The target was a Phage-Barnase-EndoU-ColicinE5/D-RelE like nuclease 2 domain-containing protein from the Microgenomates group.

Target sequence: MLLAKVISKNKVTIRLTHERWYHISSSHLEIDPDDYKSVMNTVANPDIILKGDQGELLAVRKKAGKKVWIVVPYKELGKVDGFVLTAYLTTDSSWLFKKEIIWNRE

Starting antibody Fv, with the heavy chain (HC) and light chain (LC) each numbered sequentially: VH: DVKLVESGGGLVKLGGSLKLSCAASGFTSKYYNESWVRQTPEKRLELVATIFYLKNATYHPDTMKGRFTISRDNAKNTLYLQMSSLKSEDTALYYCARHYVRGPGAAEYWGQGTTLTVSS VL: DVVMTQTPLSLPVSLGDPASISCRSSQSQDPYDGVTYLHWYLQKPGQSPKLLIYKVSNRYSGVPDKFSGSGSGTDFTLKISRVEAEDQGVYFCSQMLNSLITFGGGTKLEIK

Predicted structure:
């Protein structure tokens, strides 16, 4: 059941479902349960996209004025469809940025 | 604390309609989903419908689609279940249940239930 | 559809003995970030269900530490270290996958 959608840097439609948002908001208490738009904005306008260990993409955006990153794992199912897996905040940038870079902002 | 009280159950003929209510009282977080869960005469628990706190989006299992509609009036703090085209297998005890997002994420609060009996 | 199978359906236990209840899912839980929405409820005679264990192993507020939950994948277990008369009732597992909440068939625990 669709809550929101955005276009990824690969021009793929990425869906966020109500079930995935329930998972995020009940399992990652650091994520504001009203702020699904920040999660979707991270997918649409990341600072960097990394390759995850399970074939997913990781959209990453630094929160302004803080040493905190929003990380949004998502999948692209071909060129026209994709979906958000989860979202979380992290302060541990060293582990995160060891992953393969798929895209970055210059 | 939250208290949930269902009402509106009764005896209804095959093909009939009925609207159940679940009144909630007590101050709590606004971050919750609510569900109708029924308990059959065989004591099985089945999800009937869920309403989500975001945009009041609703989910109905495929077996319930088209006959049952969940809704919520946030100003009255009341959950509803509109049922139509009732069948004998809809005879059950109907509970409302609340799932707090910032809590366990499980059905933390249940009402006492209201009974629907569908007769020929 | 996800089917949750509980065993045993009936569990007579001597007072003070341990008890163990199994819940098996027809589909593996999809825990991309390690969270499994598997919960346990107790329904005492004449009452509504009450939450005991949430997210596999977390005891709900007020639940005695004799109750413990465990499991992963498709197989989950509720254990009661010492059964007392107040533990009698029907135990249900439940899971959530893709907005669908499904319940196991229940396990009736009785003092024999």
């Amino acid at each position: 059941m669709l809550l929101a959608k955005v276009i990824s840097k690969n021009k793929v439609t990425i869906r966020l479902t109500h079930e995935r948002w329930y998972h995020i908001s009940s399992s990652h208490l650091e994520i504001d349960p009203d702020d699904y738009k920040s999660v979707m904005n991270t997918v649409a306008n990341p600072d960097i996209i990394l390759k995850g260990d399970q074939g997913e993409l990781l959209a990453v955006r630094k929160k302004a004025g803080k040493k905190v990153w929003i990380v949004v794992p998502y999948k692209e199912l071909g060129k026209v469809d994709g979906f958000v897996l989860t979202a979380y905040l992290t302060t541990d940038s060293s582990w995160l940025f060891k992953k393969e870079i798929i895209w970055n902002r210059e | 604390d939250v208290k949930l009280v269902e009402s509106g159950g009764g005896l209804v003929k095959l093909g009939g309609s009925l609207k159940l209510s679940c009144a909630a009282s007590g101050f709590t977080s606004k971050y919750y989903n609510e569900s109708w869960v029924r308990q059959t005469p065989e004591k099985r628990l089945e999800l009937v419908a869920t309403i989500f706190y975001l945009k009041n989006a609703t989910y109905h299992p495929d077996t319930m689609k088209g006959r049952f509609t969940i809704s919520r009036d946030n100003a009255k703090n009341t959950l509803y279940l509109q049922m139509s085209s009732l069948k004998s297998e809809d005879t059950a005890l109907y509970y409302c249940a609340r799932h707090y997002v910032r809590g366990p994420g499980a059905a933390e609060y249940w009402g006492q239930g209201t009974t629907l009996t569908v007769s020929s | 559809d996800v089917v949750m199978t509980q065993t045993p359906l009936s569990l007579p236990v001597s007072l003070g003995d341990p008890a163990s209840i199994s819940c098996r899912s027809s589909q593996s839980q999809d825990p991309y970030d390690g969270v499994t929405y598997l919960h346990w409820y107790l329904q005492k005679p004449g009452q509504s269900p009450k939450l005991l264990i949430y997210k596999v192993s977390n005891r709900y507020s007020g639940v005695p530490d004799k109750f413990s939950g465990s499991g992963s994948g498709t197989d989950f277990t509720l254990k009661i270290s010492r059964v007392e008369a107040e533990d009698q009732g029907v135990y249900f597992c439940s899971q959530m996958l893709n907005s669908l909440i499904t319940f196991g068939g229940g396990t009736k625990l009785e003092i024999k």

All structures were computer models, and the effects on binding were predicted from them rather than measured.

When HC Y53M was modeled, the complex was strongly destabilized. In the parent, this CDR-H2 tyrosine hydrogen-bonded to target W21 and the backbone of target P33, and rested against that proline. The mutant had no reliable pose. Methionine has neither a ring nor a hydroxyl, so it probably could not replace that combination of packing and polar bonding.

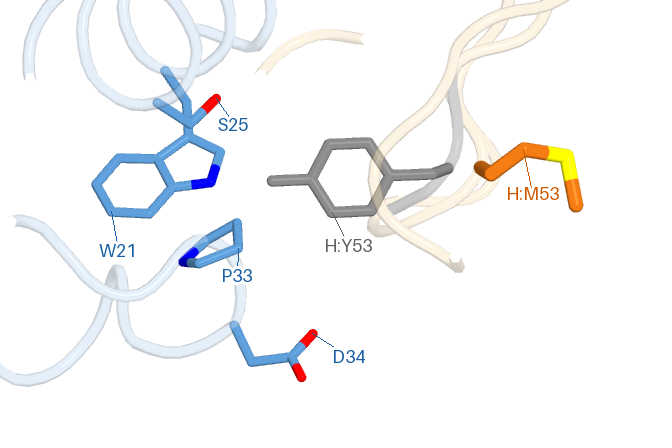
HC Y53M near target W21, S25, P33 and D34, with the old side chain gray, the new one orange and target residues blue. Each close-up shows one of several predicted models, with close polar atoms joined by dashes; the text counts only contacts that most of the models share.

What HC R102F and LC S99K did together was sharply reduce predicted binding. HC R102, in CDR-H3, had hydrogen-bonded to the backbone of target L29 and I31 while lying against L29 and P33. LC S99, in CDR-L3, had touched target E19. Phenylalanine cannot donate side-chain hydrogen bonds to a loop backbone, a plausible cause, but the mutant could not be placed reliably and neither substitution was tested alone.

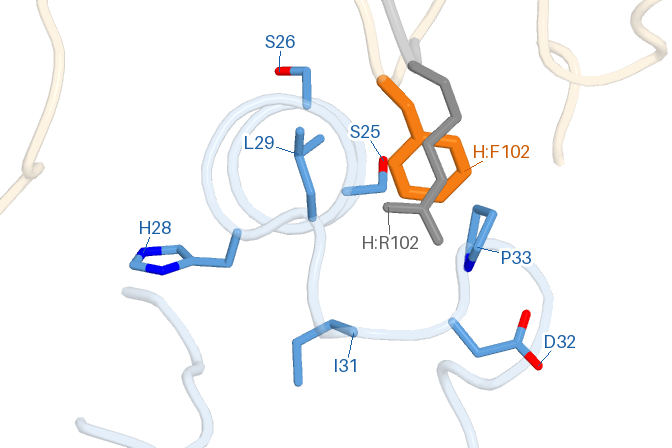
HC R102F beside target L29, I31 and P33.

With HC Y31Q and LC S99R applied, predicted binding was greatly reduced, and no dependable complex emerged. HC Y31, in CDR-H1, had covered target P33 and D34 and hydrogen-bonded to D34. Glutamine can form such a bond but offers no flat aromatic face. Any attraction between the new LC arginine and target E19 was evidently not enough to rescue the pair.

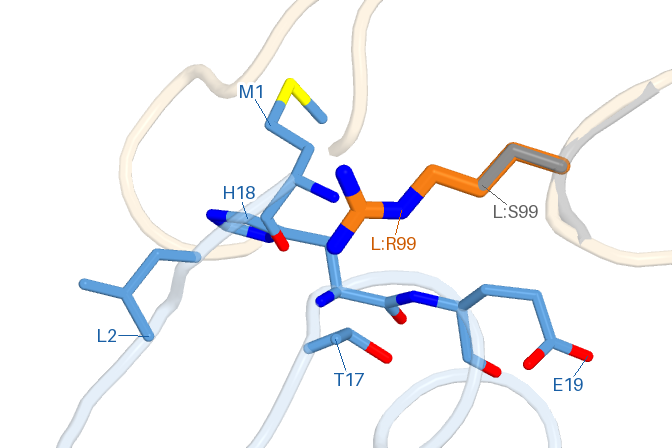
LC S99R near target M1, H18 and E19.

For HC Y31F with HC Y53L, the prediction was much weaker binding. Both tyrosines had flanked target P33, and the substitutions removed both hydroxyls along with the ring at HC 53. The mutant's pose was uncertain. Since replacing HC Y53 alone had already been costly, this result said little about phenylalanine at HC 31.

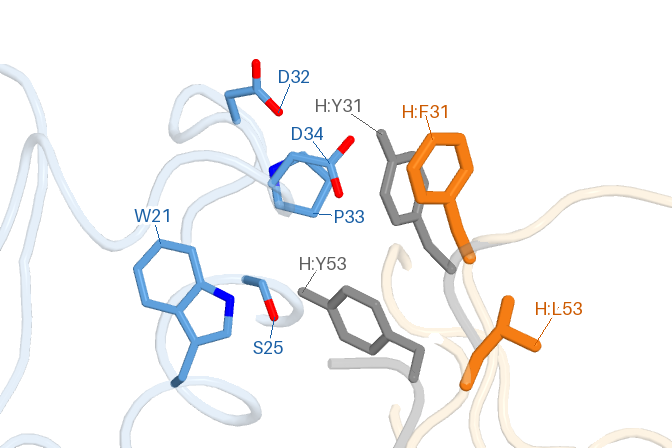
HC Y31F and HC Y53L around target W21, P33 and D34.

Modeling HC K55W severely destabilized the complex. The CDR-H2 lysine had lain against target L3 and hydrogen-bonded to target Y36. No trustworthy pose was found for the mutant, but a rigid, bulky indole may not fit where a slender, flexible side chain had reached the tyrosine.

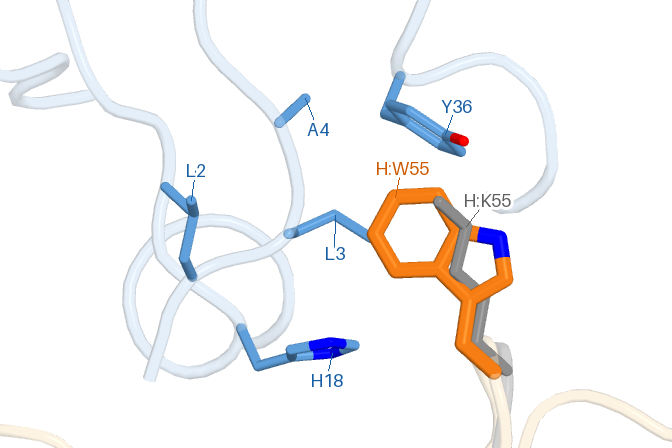
HC K55W near target L3, H18 and Y36.

The effect of LC N98I with LC S99P was to leave predicted binding about as it was. Before, LC N98 grazed target E19 and LC S99 sat against it. Afterward, the isoleucine had no consistent contact and the proline only brushed E19. These CDR-L3 residues apparently contributed little in their original form, and the parent was kept.

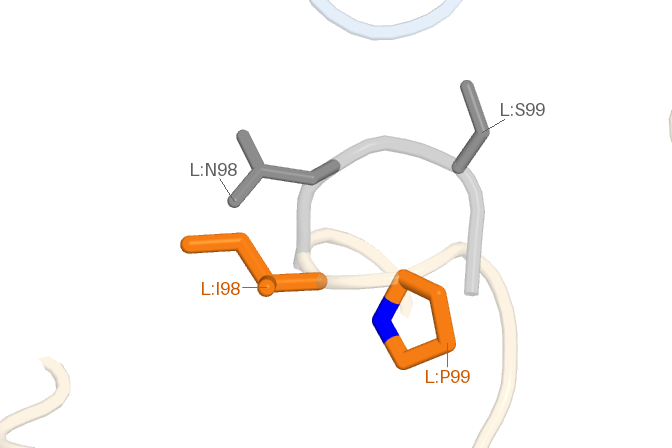
LC N98I and LC S99P, with no target residue close enough to be drawn.

With LC K55Y in place, binding was predicted to be roughly maintained. The CDR-L2 lysine had hydrogen-bonded to the backbone of target S26, whereas the tyrosine made no lasting contact. HC V101 also lost its contact with target S26, LC V35 its contact with target H23, and LC Y37 its hydrogen bond to target S27. The contacts did not explain why these losses cost so little. The substitution was not adopted.

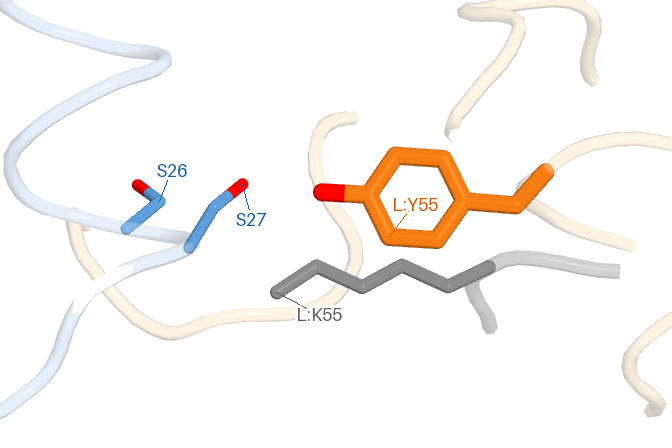
LC K55Y beside target S26 and S27.

The predicted call on HC Y31G with HC F52V was a large loss of binding, with no credible pose. Glycine removed the side chain that had engaged target P33 and D34, and valine shortened the CDR-H2 residue that had reached target M1 and H18. Losing aromatic surface at both sites probably left too little to seat the heavy chain, though the blame could not be divided.

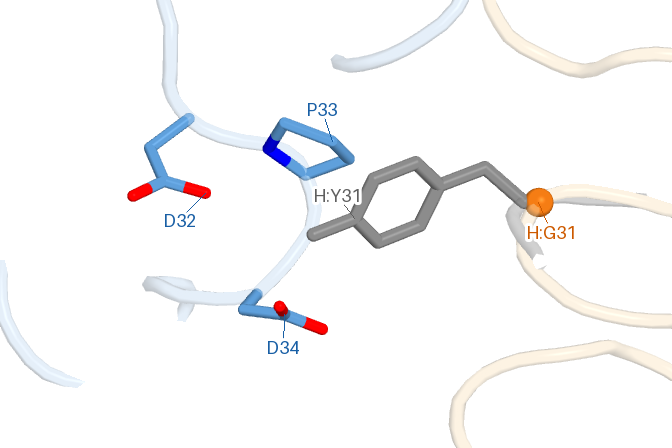
HC Y31G near target D32, P33 and D34.

When HC A57P and HC G105N were modeled, the complex was essentially unaffected. In CDR-H2, the proline kept the alanine's contact with target H18 but not with M1. In CDR-H3, the asparagine leaned on target S26, and the glycine's backbone hydrogen bond to target Y22 disappeared. HC K55 gained packing on target Y36 while HC F52 lost target H18. Gains and losses may have canceled, and the parent stood.

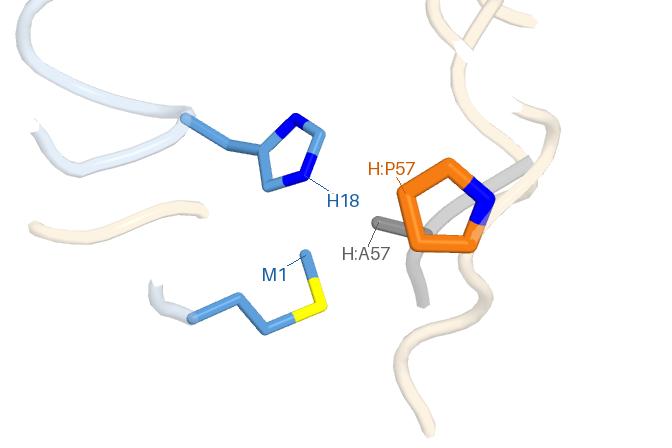
HC A57P beside target M1 and H18.

What HC L54R and HC H99G did was cut predicted binding steeply, leaving the pose unresolved. The CDR-H2 leucine had nestled against target L3 and W21, a hydrophobic patch likely to resist a charged group. HC H99 had only skimmed target Y22, but glycine there might have loosened CDR-H3. Either substitution could have been responsible.

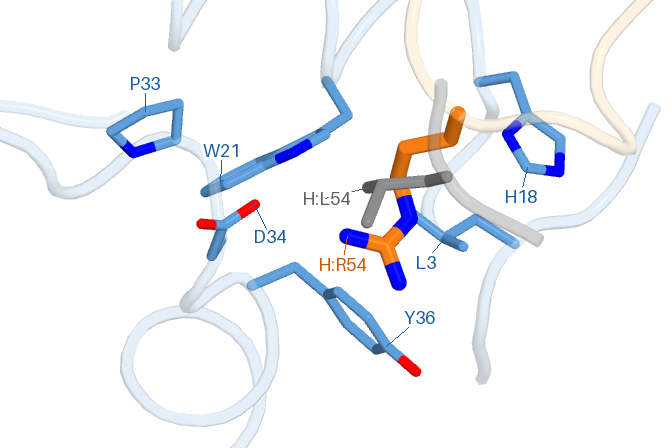
HC L54R near target L3, W21 and Y36.

With LC D33F and LC V35I applied in CDR-L1, predicted binding held about level. The aspartate had hydrogen-bonded to target H23, H28 and T86, while the phenylalanine lay against target R20 and H23. The isoleucine only grazed target H23 and S27, where valine had packed on H23, and LC Y32 lost target Q54. New contacts may have compensated: LC D30 formed a salt bridge with target R20, and the backbones of LC N98 and S99 hydrogen-bonded to target E19. Neither substitution was retained.

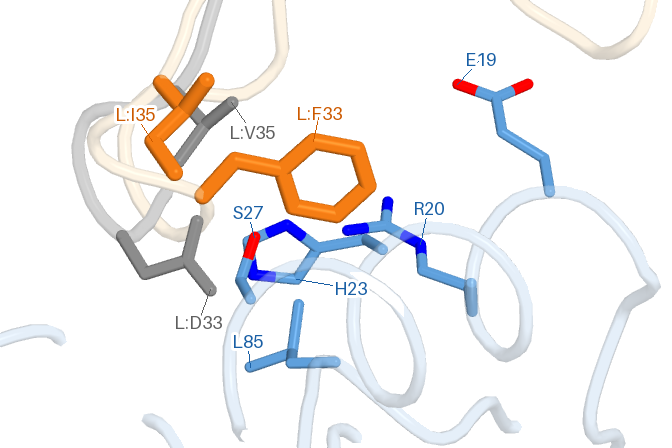
LC D33F and LC V35I near target R20, H23 and S27.

For HC G105A, the prediction was enhanced binding. Alanine preserved the backbone hydrogen bond to target Y22 and added packing against that residue, while HC Y53 gained a hydrogen bond to target S25. A methyl group seemed small enough to fill space without disturbing the backbone bond, which the earlier asparagine mutant had lost. This mutant became the parent.

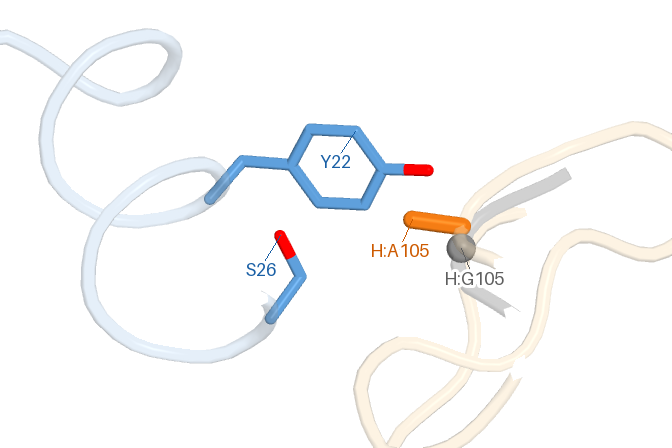
HC G105A beside target Y22 and S26.

When HC V101M and LC S99L were modeled on that parent, the complex was further stabilized. The CDR-H3 methionine kept the valine's contacts with target Y22 and S26 but gave up S25. The leucine reached target M1, H18 and E19, where serine by now only brushed E19. HC F52 and LC Y37 gained packing on target Y22, and LC D33 on target H28, while HC N33 left Y22 and HC Y53 lost its bond to S25. The leucine's wider nonpolar coverage was a plausible source of the gain, but it was not isolated. Both substitutions were carried forward.

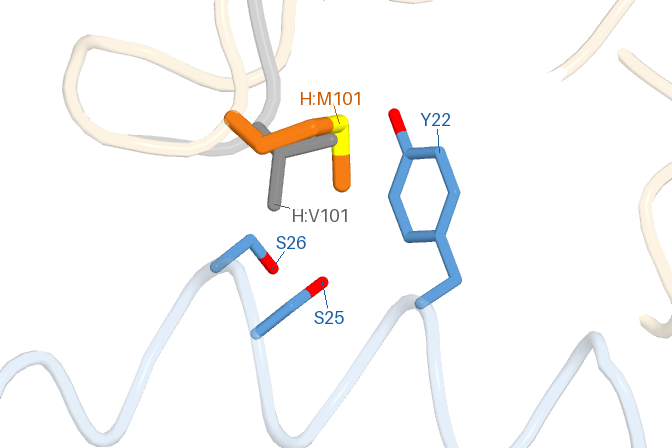
HC V101M beside target Y22, S25 and S26.

The effect of HC F52I with LC D33Y was to reduce predicted binding. The phenylalanine had packed against target M1 and Y22, but isoleucine merely grazed target H18. The tyrosine traded the aspartate's hydrogen bonds to target H23, H28 and T86 for bonds to target E56 and, through backbone, R20, and it rested on L85 and T86. HC Y53 lost its bonds to target W21 and P33 and engaged D34 instead. HC A105 lost its bond to target Y22, although HC N33 regained contact there. The disruption thus spread to anchors that had not been substituted, which may explain the decline. The parent was kept.

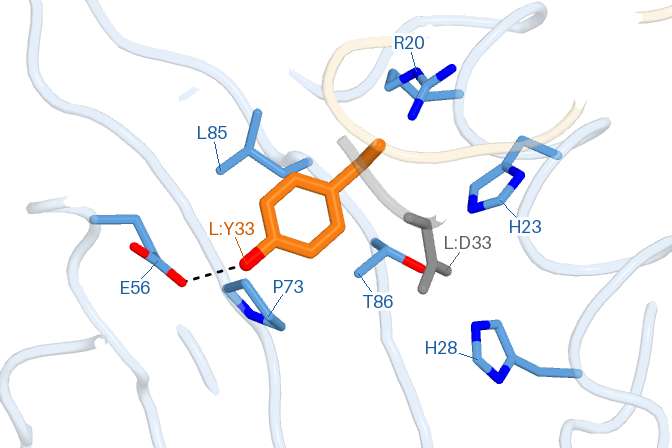
LC D33Y among target R20, H23, H28, E56, L85 and T86.

With HC Y31W and HC K55E applied, binding was predicted to stay about the same. Tryptophan reproduced the tyrosine's packing on target P33 and D34 and its hydrogen bond to D34. Glutamate still hydrogen-bonded to target Y36 but lost the lysine's packing on L3 and Y36, and HC R102 lost a bond to the backbone of target S25. A positive charge at HC 55 therefore seemed dispensable, at least in this pairing. The parent was again retained.

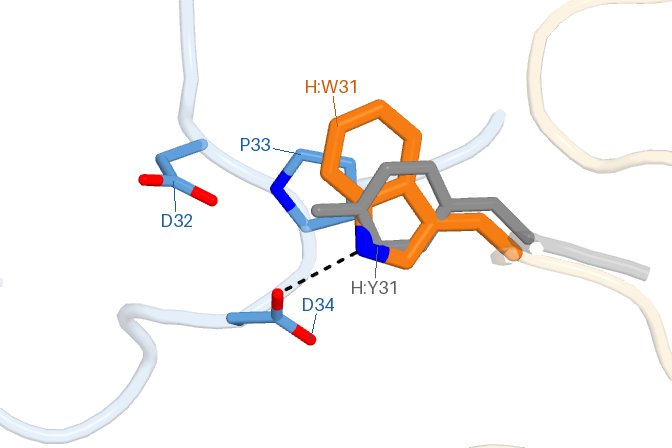
HC Y31W beside target D32, P33 and D34.

The best design overall carried HC V101M, HC G105A and LC S99L. It had a confidently modeled interface and was predicted to bind far better than the starting antibody.

Final sequence: VH: DVKLVESGGGLVKLGGSLKLSCAASGFTSKYYNESWVRQTPEKRLELVATIFYLKNATYHPDTMKGRFTISRDNAKNTLYLQMSSLKSEDTALYYCARHYMRGPAAAEYWGQGTTLTVSS VL: DVVMTQTPLSLPVSLGDPASISCRSSQSQDPYDGVTYLHWYLQKPGQSPKLLIYKVSNRYSGVPDKFSGSGSGTDFTLKISRVEAEDQGVYFCSQMLNLLITFGGGTKLEIK

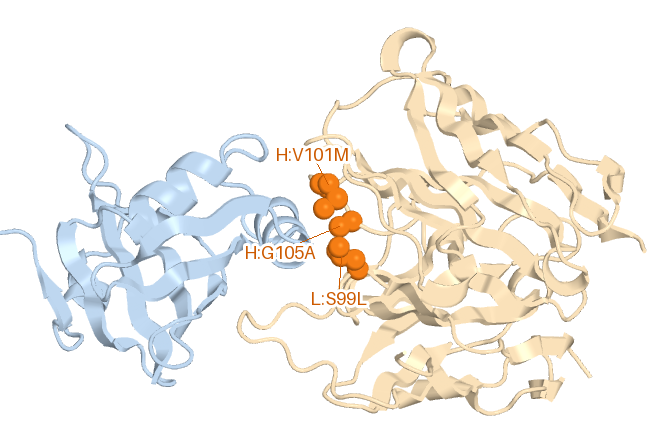
The final complex, with the target pale blue, the binder pale orange and the side chains that differ from the start as orange spheres.

The predictions favored a heavy chain that gripped the target around W21, P33 and D34. Tyrosine at HC 53 had the clearest support. HC 31 appeared to suit an aromatic hydrogen-bond donor, tyrosine or tryptophan, next to the salt bridge from HC K30 to target D34. HC 55 accepted a flexible polar side chain that reached target Y36. Paired substitutions gave weaker support for keeping arginine at HC 102 against the target's loop backbone, leucine at HC 54 and phenylalanine at HC 52.

The predicted gains came with modest nonpolar additions: alanine at HC 105 against target Y22, then methionine at HC 101 together with leucine at LC 99, which reached target M1, H18 and E19. In the light chain, LC Y32 covered the patch around target E56 and L85, and LC Y37 bonded to target H23 and S26, though neither was varied. The polar contacts of LC D33 and LC K55 could be lost without a clear penalty in some mutants. The models argued against replacing HC Y53 with an aliphatic residue or placing tryptophan at HC 55 and, less certainly, against stripping the rings from HC 31 and HC 52 or putting a positive charge at HC 54 or LC 99.